The binder covered a surface on a PqqD family protein from Granulicella arctica where a strand edge and its adjoining loop lie beside helices. The binder was a nanobody (VHH) of 116 residues, numbered sequentially along its chain rather than by an antibody scheme.

Target sequence: MTPDSTITIPKYVLSESLNDETVVLDMSSGMYFGLSPVASRFWKLLSEGLTREKIQSILLNEFDVEPTVLAADLDALLAQLEAKKLIQQPSN

Starting nanobody: QVQLVESGGGLVQPGGRLRLSCAASGFTSSLYVMQWYRQSPGTERELVAAINTRTGKTDYGDSVKGRFTISRDNAKTTVYLEMNSLKPEDTATYYCSAYDILLRYWGRGTQVTVSS

This is the structural model for those sequences.
């Protein structure tokens, strides 16, 4: 099994950060998404090319949260992002 | 269908008190944090108070510490801001905000005016 999988942001998805808030625009649908603080930070690090595992390590240092709680929160976050087609997870 | 609705704003004299309410409805996902922000014309929004719905921990802006208290009802569907010792500098539109793991939501705001 490979050690890390790269999650990508589709080219039709744009984002803008203002005052530590991220707004994501899906150009294919015209829909806007104002992200939560955790999602905004996750999105920024993902945009920089970091793996899920590296991002989780960084977020544990930035947020007052238990590691198992954060892991579950990130699973839920990734599921919601994928369902809205804001990210692509690698196939096989 | 997802709403945050603020109420309880109004005109009050300096030294007075008000209680703001924010009712959350239409949410199917857990809200992790509920917050109060405020904004005066020509300024950026500033955090007034926050409550973590999972731990009950609270946080306050420096200018309101000791004077304002955030709390939630037992059903965790309404958040309150108890404002005491109000000053003219507290005059602003007060917004309820909340977020789940992905999205942040905002209410329409309620006006608080502190003037003699």
């Amino acid at each position: 099994m490979t050690p890390d999988s790269t999650i990508t942001i589709p080219k039709y998805v744009l984002s803008e950060s203002l005052n530590d808030e991220t707004v994501v625009l899906d150009m294919s649908s015209g829909m806007y998404f104002g992200l939560s603080p955790v999602a905004s930070r996750f999105w920024k690090l993902l945009s920089e090319g970091l793996t899920r595992e590296k991002i989780q390590s960084i977020l544990l240092n930035e947020f007052d949260v238990e590691p198992t709680v954060l892991a579950a929160d990130l699973d839920a976050l990734l599921a919601q992002l994928e369902a809205k087609k804001l990210i692509q997870q690698p196939s096989n | 269908q997802v709403q945050l609705v603020e109420s309880g704003g109004g005109l009050v004299q300096p030294g007075g008190r008000l209680r703001l309410s924010c009712a959350a409805s239409g949410f199917t996902s857990s809200l992790y944090v509920m917050q109060w922000y405020r904004q005066s014309p020509g300024t950026e929004r500033e955090l007034v108070a926050a409550i973590n719905t999972r731990t009950g921990k609270t946080d306050y802006g420096d200018s309101v510490k000791g004077r304002f208290t955030i709390s939630r009802d037992n059903a965790k569907t309404t958040v309150y801001l108890e404002m005491n010792s109000l000053k003219p500098e507290d005059t602003a539109t007060y917004y309820c905000s909340a977020y789940d793991i992905l999205l942040r939501y905002w209410g329409r705001g309620t006006q608080v005016t502190v003037s003699s």

All structures and binding outcomes here were computed, not measured.

At the start, the nanobody's CDR3 residues 99–104 ran along target F33–V38 and reached the helix spanning D73–K84. From CDR1, Y32 hydrogen-bonded to target D73, while R54 and K57 in CDR2 formed salt bridges with target D73 and D64, respectively. Each mutant was built on the best design so far, called the baseline, and compared with it.

## Mutant 1

With Y99W/D100E, predicted binding weakened sharply. In CDR3, Y99 had rested on target S36 and P37, while D100 only grazed S36. Both side chains grew, possibly crowding the loop, but no reliable complex emerged to test that idea. The starting design remained the baseline.

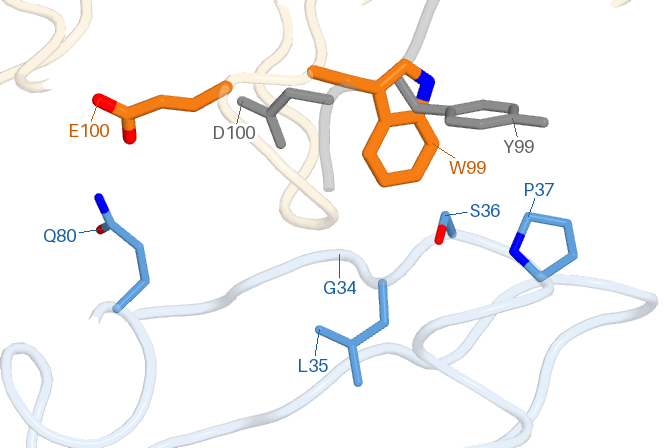
Y99W/D100E near target S36, P37 and Q80, with old side chains gray, new ones orange and target residues blue. Dashes in these pictures mark polar contacts in a single prediction; the description keeps to bonds found in a majority of the models.

## Mutant 2

Once D100N/L102A/L103F was made, the nanobody was predicted to grip more tightly. The neutral N100 hydrogen-bonded to target Q80. A102 kept the backbone bond to target S36 and the contact with Q80, but gave up leucine's packing on L77, L81 and K84. Meanwhile F103 reached beyond target F33, the old leucine's partner, to L35, Q80, L81, K84 and L86.

Shrinking one side chain may have let its aromatic neighbour fill this largely hydrophobic patch, although no substitution was tested alone. This mutant became the baseline.

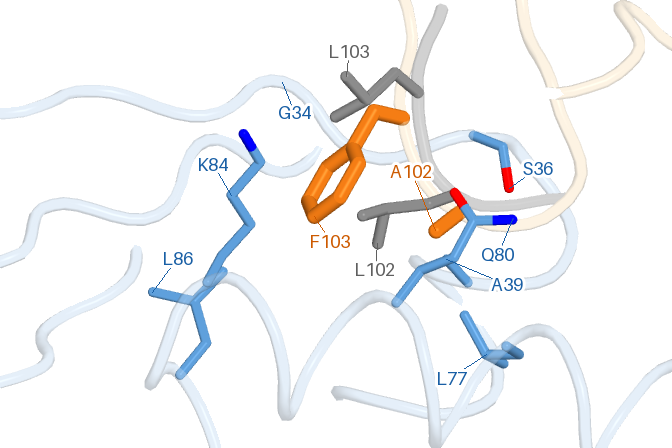
L102A/L103F among target S36, L77, Q80, K84 and L86.

## Mutant 3

Provided Y32R/R104K was present, the modelled hold tightened. Y32 had by now only brushed target D73, whereas the positively charged R32 formed a salt bridge with it; binder R54 lost its own bridge there. K104 kept the backbone bond to target G34 and added a salt bridge to E21. Either new charge pair could have helped, and both substitutions entered the baseline.

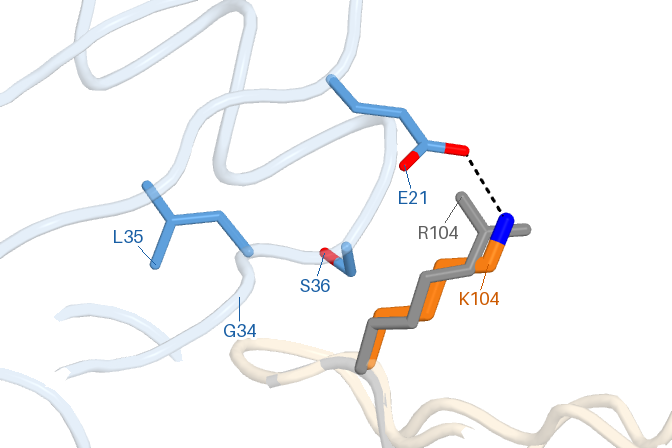
R104K beside target E21 and G34.

## Mutant 4

R32Y/K104N appeared highly detrimental to predicted binding. Y32 offered target D73 a hydrogen bond in place of a salt bridge, and N104 kept the backbone bond to G34 but lost E21. Removing both positive charges probably suited these acidic partners poorly, so the baseline stood.

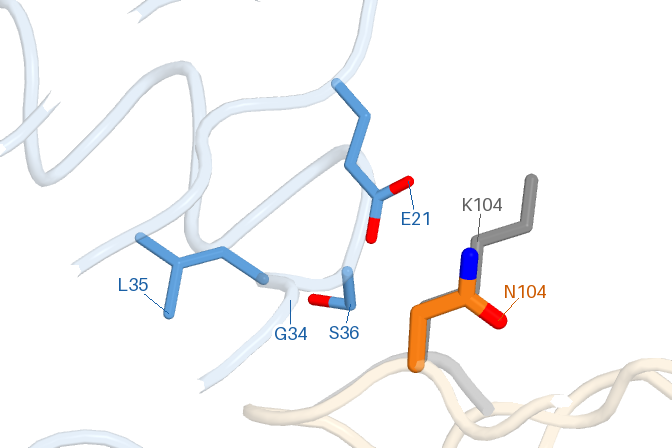
K104N beside target E21 and G34.

## Mutant 5

With I101F/F103K/K104R in place, the model suggested far poorer binding. I101 had packed on target D73, A76 and L77. No dependable pose was found, but extra bulk against that helix, or a charge in F103's hydrophobic site, could account for the loss.

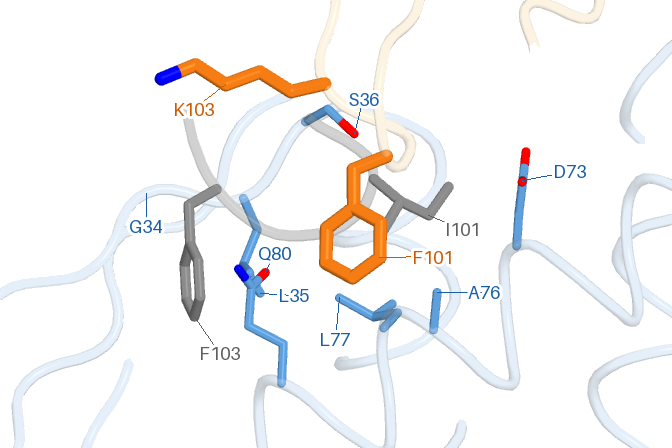
I101F/F103K near target L35, D73, A76 and L77.

## Mutant 6

The R32Y/I101N mutant showed greatly reduced predicted binding. N101 kept the backbone bond to target S36 and the packing on A76, and gained hydrogen bonds to Q80 and the D73 backbone. However, it lost L77, while Y32 bonded to and packed on D73 without a charge. The new polar contacts apparently could not replace hydrophobic packing and a salt bridge.

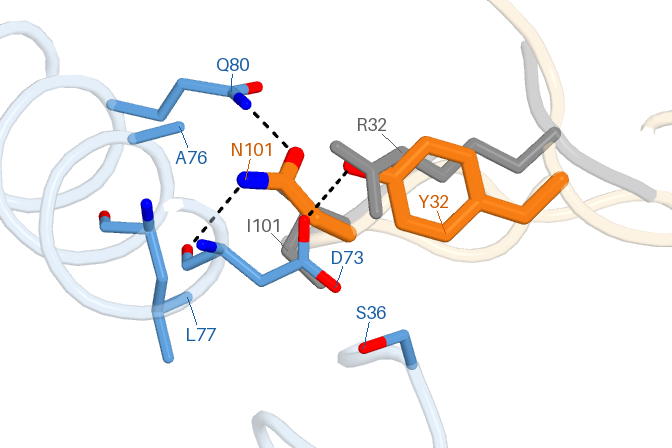
I101N/R32Y near target D73, A76, L77 and Q80.

## Mutant 7

With R32S/N100W/I101L, computed binding fell steeply. The short S32 lost target D73, and W100 merely skimmed Q80, to which N100 had hydrogen-bonded. L101 still packed on the target helix but exchanged D73 for Q80. Binder A102 gained a backbone bond to Q80 and contact with L81, seemingly too little compensation.

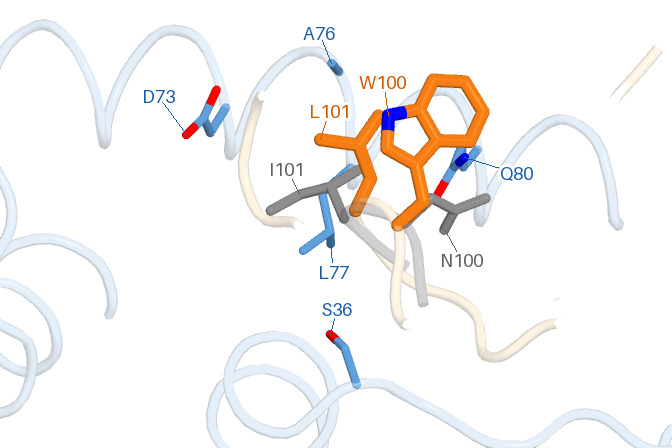
I101L/N100W near target A76, L77 and Q80.

## Mutant 8

Once A102S/F103I/K104L was made, the expected grip became much looser, and the nanobody could not be placed with confidence. The substitutions removed the ring that had covered target F33, L35 and L81 and the charge that had met E21, though their separate costs were unknown.

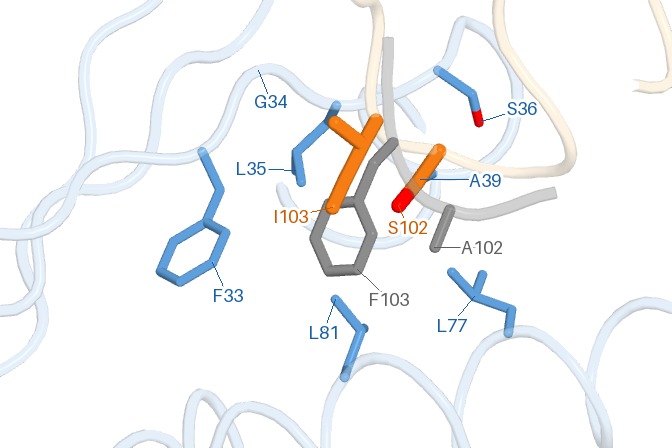
F103I/A102S laid onto the baseline pose, near target F33, L35 and L81.

## Mutant 9

Provided A102G/F103L/K104D was present, the predicted hold loosened greatly. No trustworthy pose resulted. Glycine may have made CDR3 too flexible, leucine had covered less of the target than phenylalanine in the starting design, and aspartate could have repelled target E21.

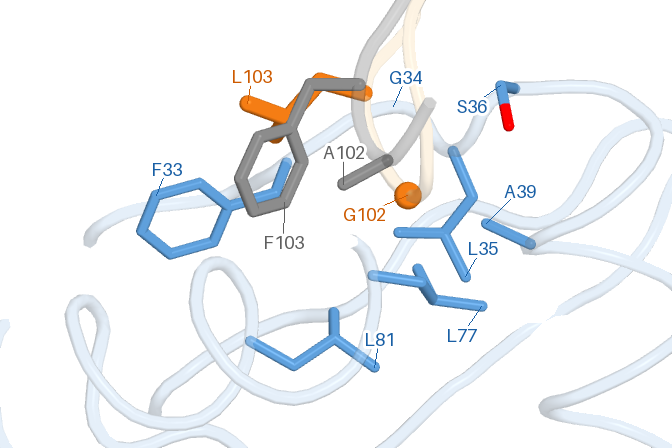
F103L/A102G laid onto the baseline pose, near target F33, L35 and L81.

## Mutant 10

R32Q/Y99R/I101F appeared severely harmful to modelled binding. It removed the charge facing target D73 and the ring on P37, and enlarged the side chain against L77. With the complex unresolved, none could be singled out.

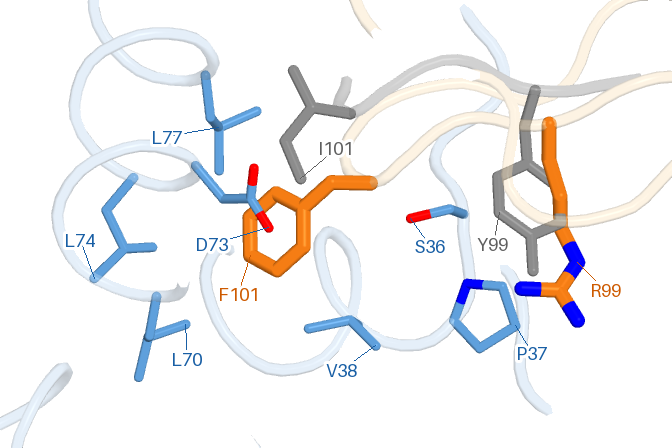
I101F/Y99R near target P37, D73 and L77.

## Mutant 11

With Y99I/A102S/F103Y in place, the nanobody was expected to bind far worse, and its position was uncertain. Hydroxyls at 102 and 103 might have been costly to bury near target Q80 and L81, but the ring on P37 had also gone.

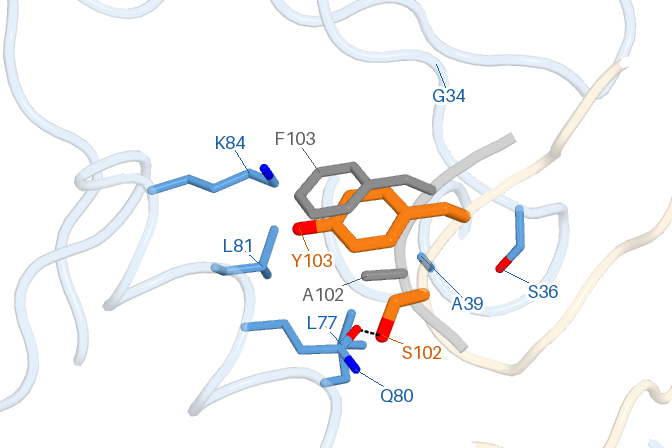
F103Y/A102S near target S36, Q80, L81 and K84.

## Mutant 12

The Y99L/F103N/K104L mutant showed much weaker computed binding and gave no reliable structure. A small polar asparagine was probably a poor substitute for F103 against target F33 and L35. The side chains that had met P37 and E21 changed too.

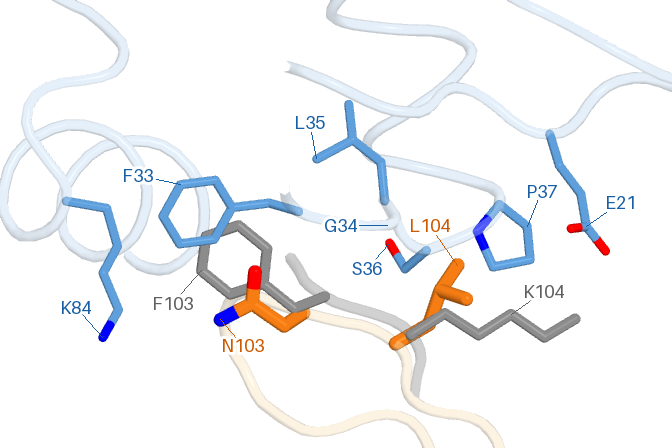
F103N/K104L laid onto the baseline pose, near target E21, F33 and L35.

## Mutant 13

With R32N/Y99T, predicted binding dropped sharply. N32 made no lasting contact in place of the bridge to target D73, and T99 touched S36 but no longer P37. Aromatic rings stack well on proline, so both shorter side chains plausibly gave up useful interactions.

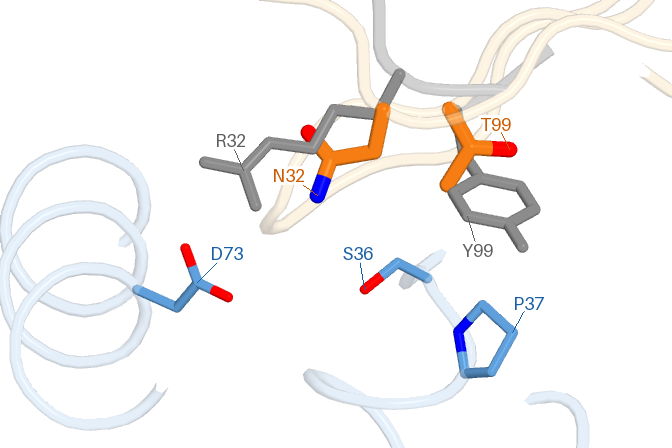
Y99T/R32N near target S36, P37 and D73.

## Mutant 14

Once Y99E/N100R was made, the modelled grip was far looser. Charged side chains replaced the ring on target P37 and the amide bonded to Q80. Neither partner offered an opposite charge, a possible reason that no convincing pose emerged.

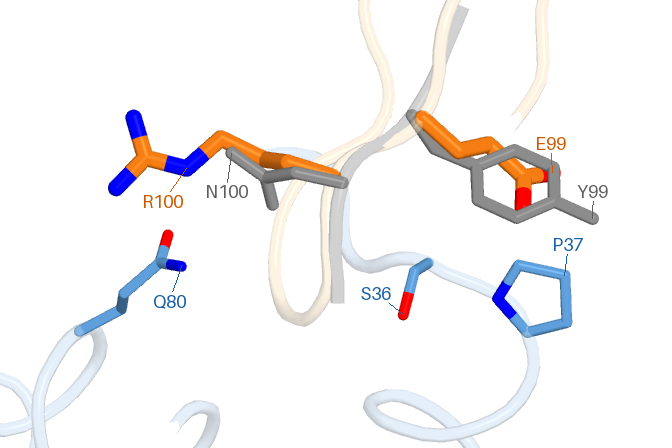
N100R/Y99E laid onto the baseline pose, near target S36, P37 and Q80.

## Mutant 15

Provided Y99F/N100R/F103Y was present, the expected hold slackened greatly. Both rings survived, yet the placement was unreliable. A long arginine beside target Q80, or a hydroxyl in F103's hydrophobic site, may have been responsible.

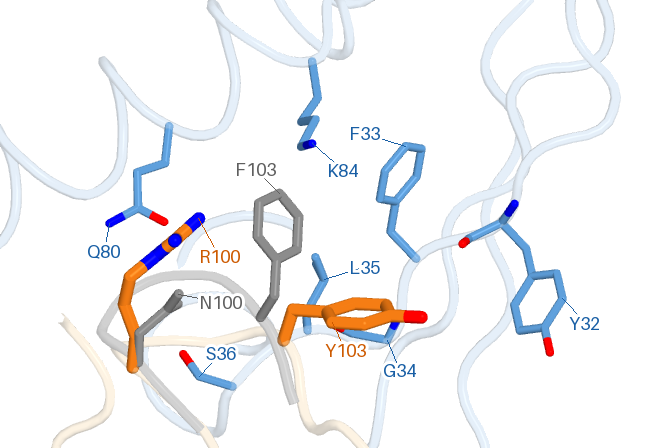
F103Y/N100R laid onto the baseline pose, near target F33, L35, Q80 and K84.

## Mutant 16

R32I/Y99F/K104V appeared detrimental to predicted binding, though less drastically than the earlier losses. F99 preserved the packing on target S36 and P37. I32 lost D73, and V104 lost E21 while bonding to and packing on G34. Binder R54 regained its bridge to D73, perhaps softening the loss.

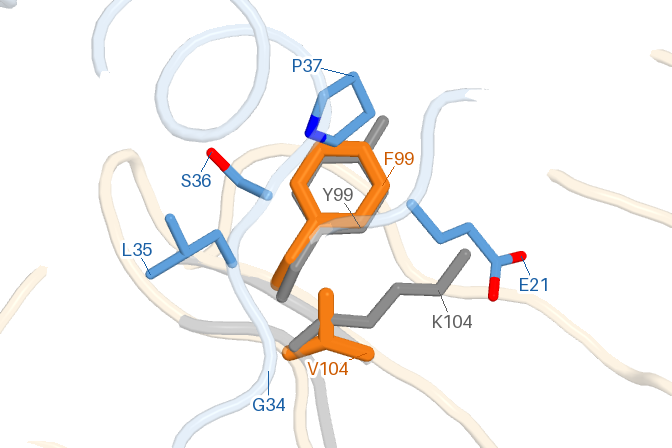
K104V/Y99F near target E21, G34, S36 and P37.

## Mutant 17

With K57R/K104R in place, the nanobody was predicted to bind about as well as the baseline, which was retained. Neither lysine nor arginine at 57 made steady target contact. R104 kept the backbone bond to target G34 but lost E21, suggesting that this bridge was dispensable, at least when the positive charge remained.

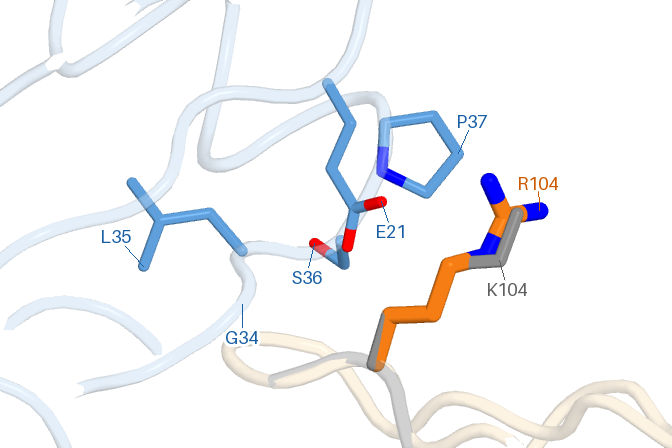
K104R beside target E21 and G34.

## Mutant 18

The A102H/F103S mutant showed heavily reduced predicted binding. It reversed the baseline's small-then-large arrangement, probably crowding target Q80 and vacating the patch around L35, L81 and L86. No confident structure was available to confirm this.

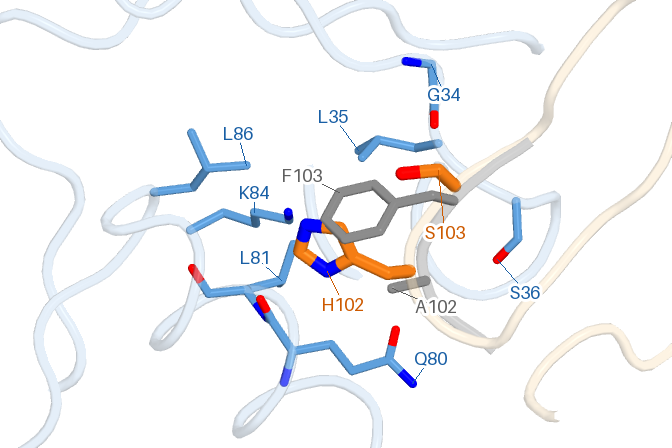
F103S/A102H laid onto the baseline pose, near target L35, Q80, L81 and L86.

## Mutant 19

With Y99V/N100S/K104G, modelled binding weakened greatly. S100 preserved the hydrogen bond to target Q80, but V99 lost P37, and G104 retained only the backbone bond to G34. Binder I101 and A102 gained contacts with Q80, and A102 with L81, which apparently did not offset the lost ring and charge.

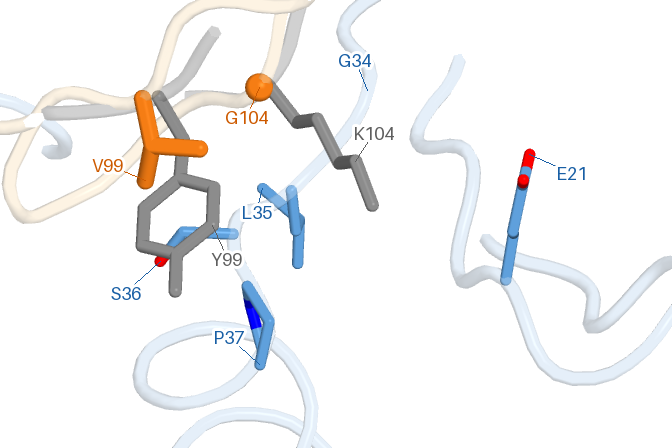
K104G/Y99V near target E21, G34, S36 and P37.

## What the target wanted

The best design overall was mutant 3, carrying Y32R/D100N/L102A/L103F/R104K. It was predicted to bind far better than the start, with a confidently modelled interface that also included a hydrogen bond from framework Q1 to target K84.

Final nanobody: QVQLVESGGGLVQPGGRLRLSCAASGFTSSLRVMQWYRQSPGTERELVAAINTRTGKTDYGDSVKGRFTISRDNAKTTVYLEMNSLKPEDTATYYCSAYNIAFKYWGRGTQVTVSS

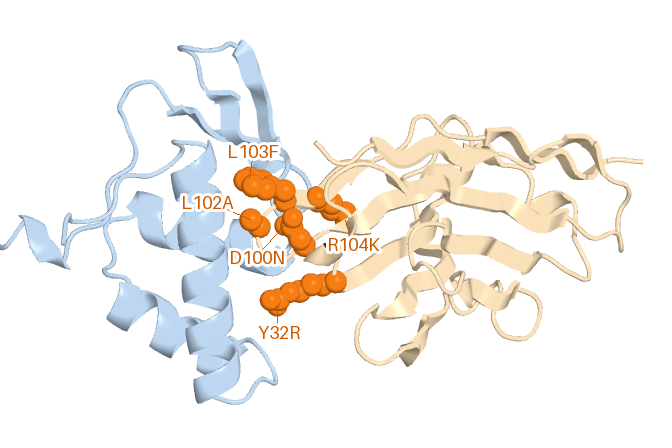
The final complex, with the target pale blue, the binder pale orange and side chains that differ from the start as orange spheres.

The predictions favored a CDR3 anchored by backbone hydrogen bonds from 101 and 102 to target S36 and from 104 to G34. Along it, they favored an aromatic ring at 99 on target P37, a compact polar residue at 100 for Q80, and isoleucine at 101 against A76 and L77. A small alanine at 102 went with phenylalanine at 103, which covered target F33, L35, L81 and L86. Positive charges were preferred at 32, facing target D73, and at 104, although the bridge to E21 seemed optional.

They disfavored removing those charges, losing the ring at 99, putting bulky residues at 100, and replacing F103 with smaller or more polar side chains. Every mutant combined substitutions, so these preferences remained inferences about individual positions.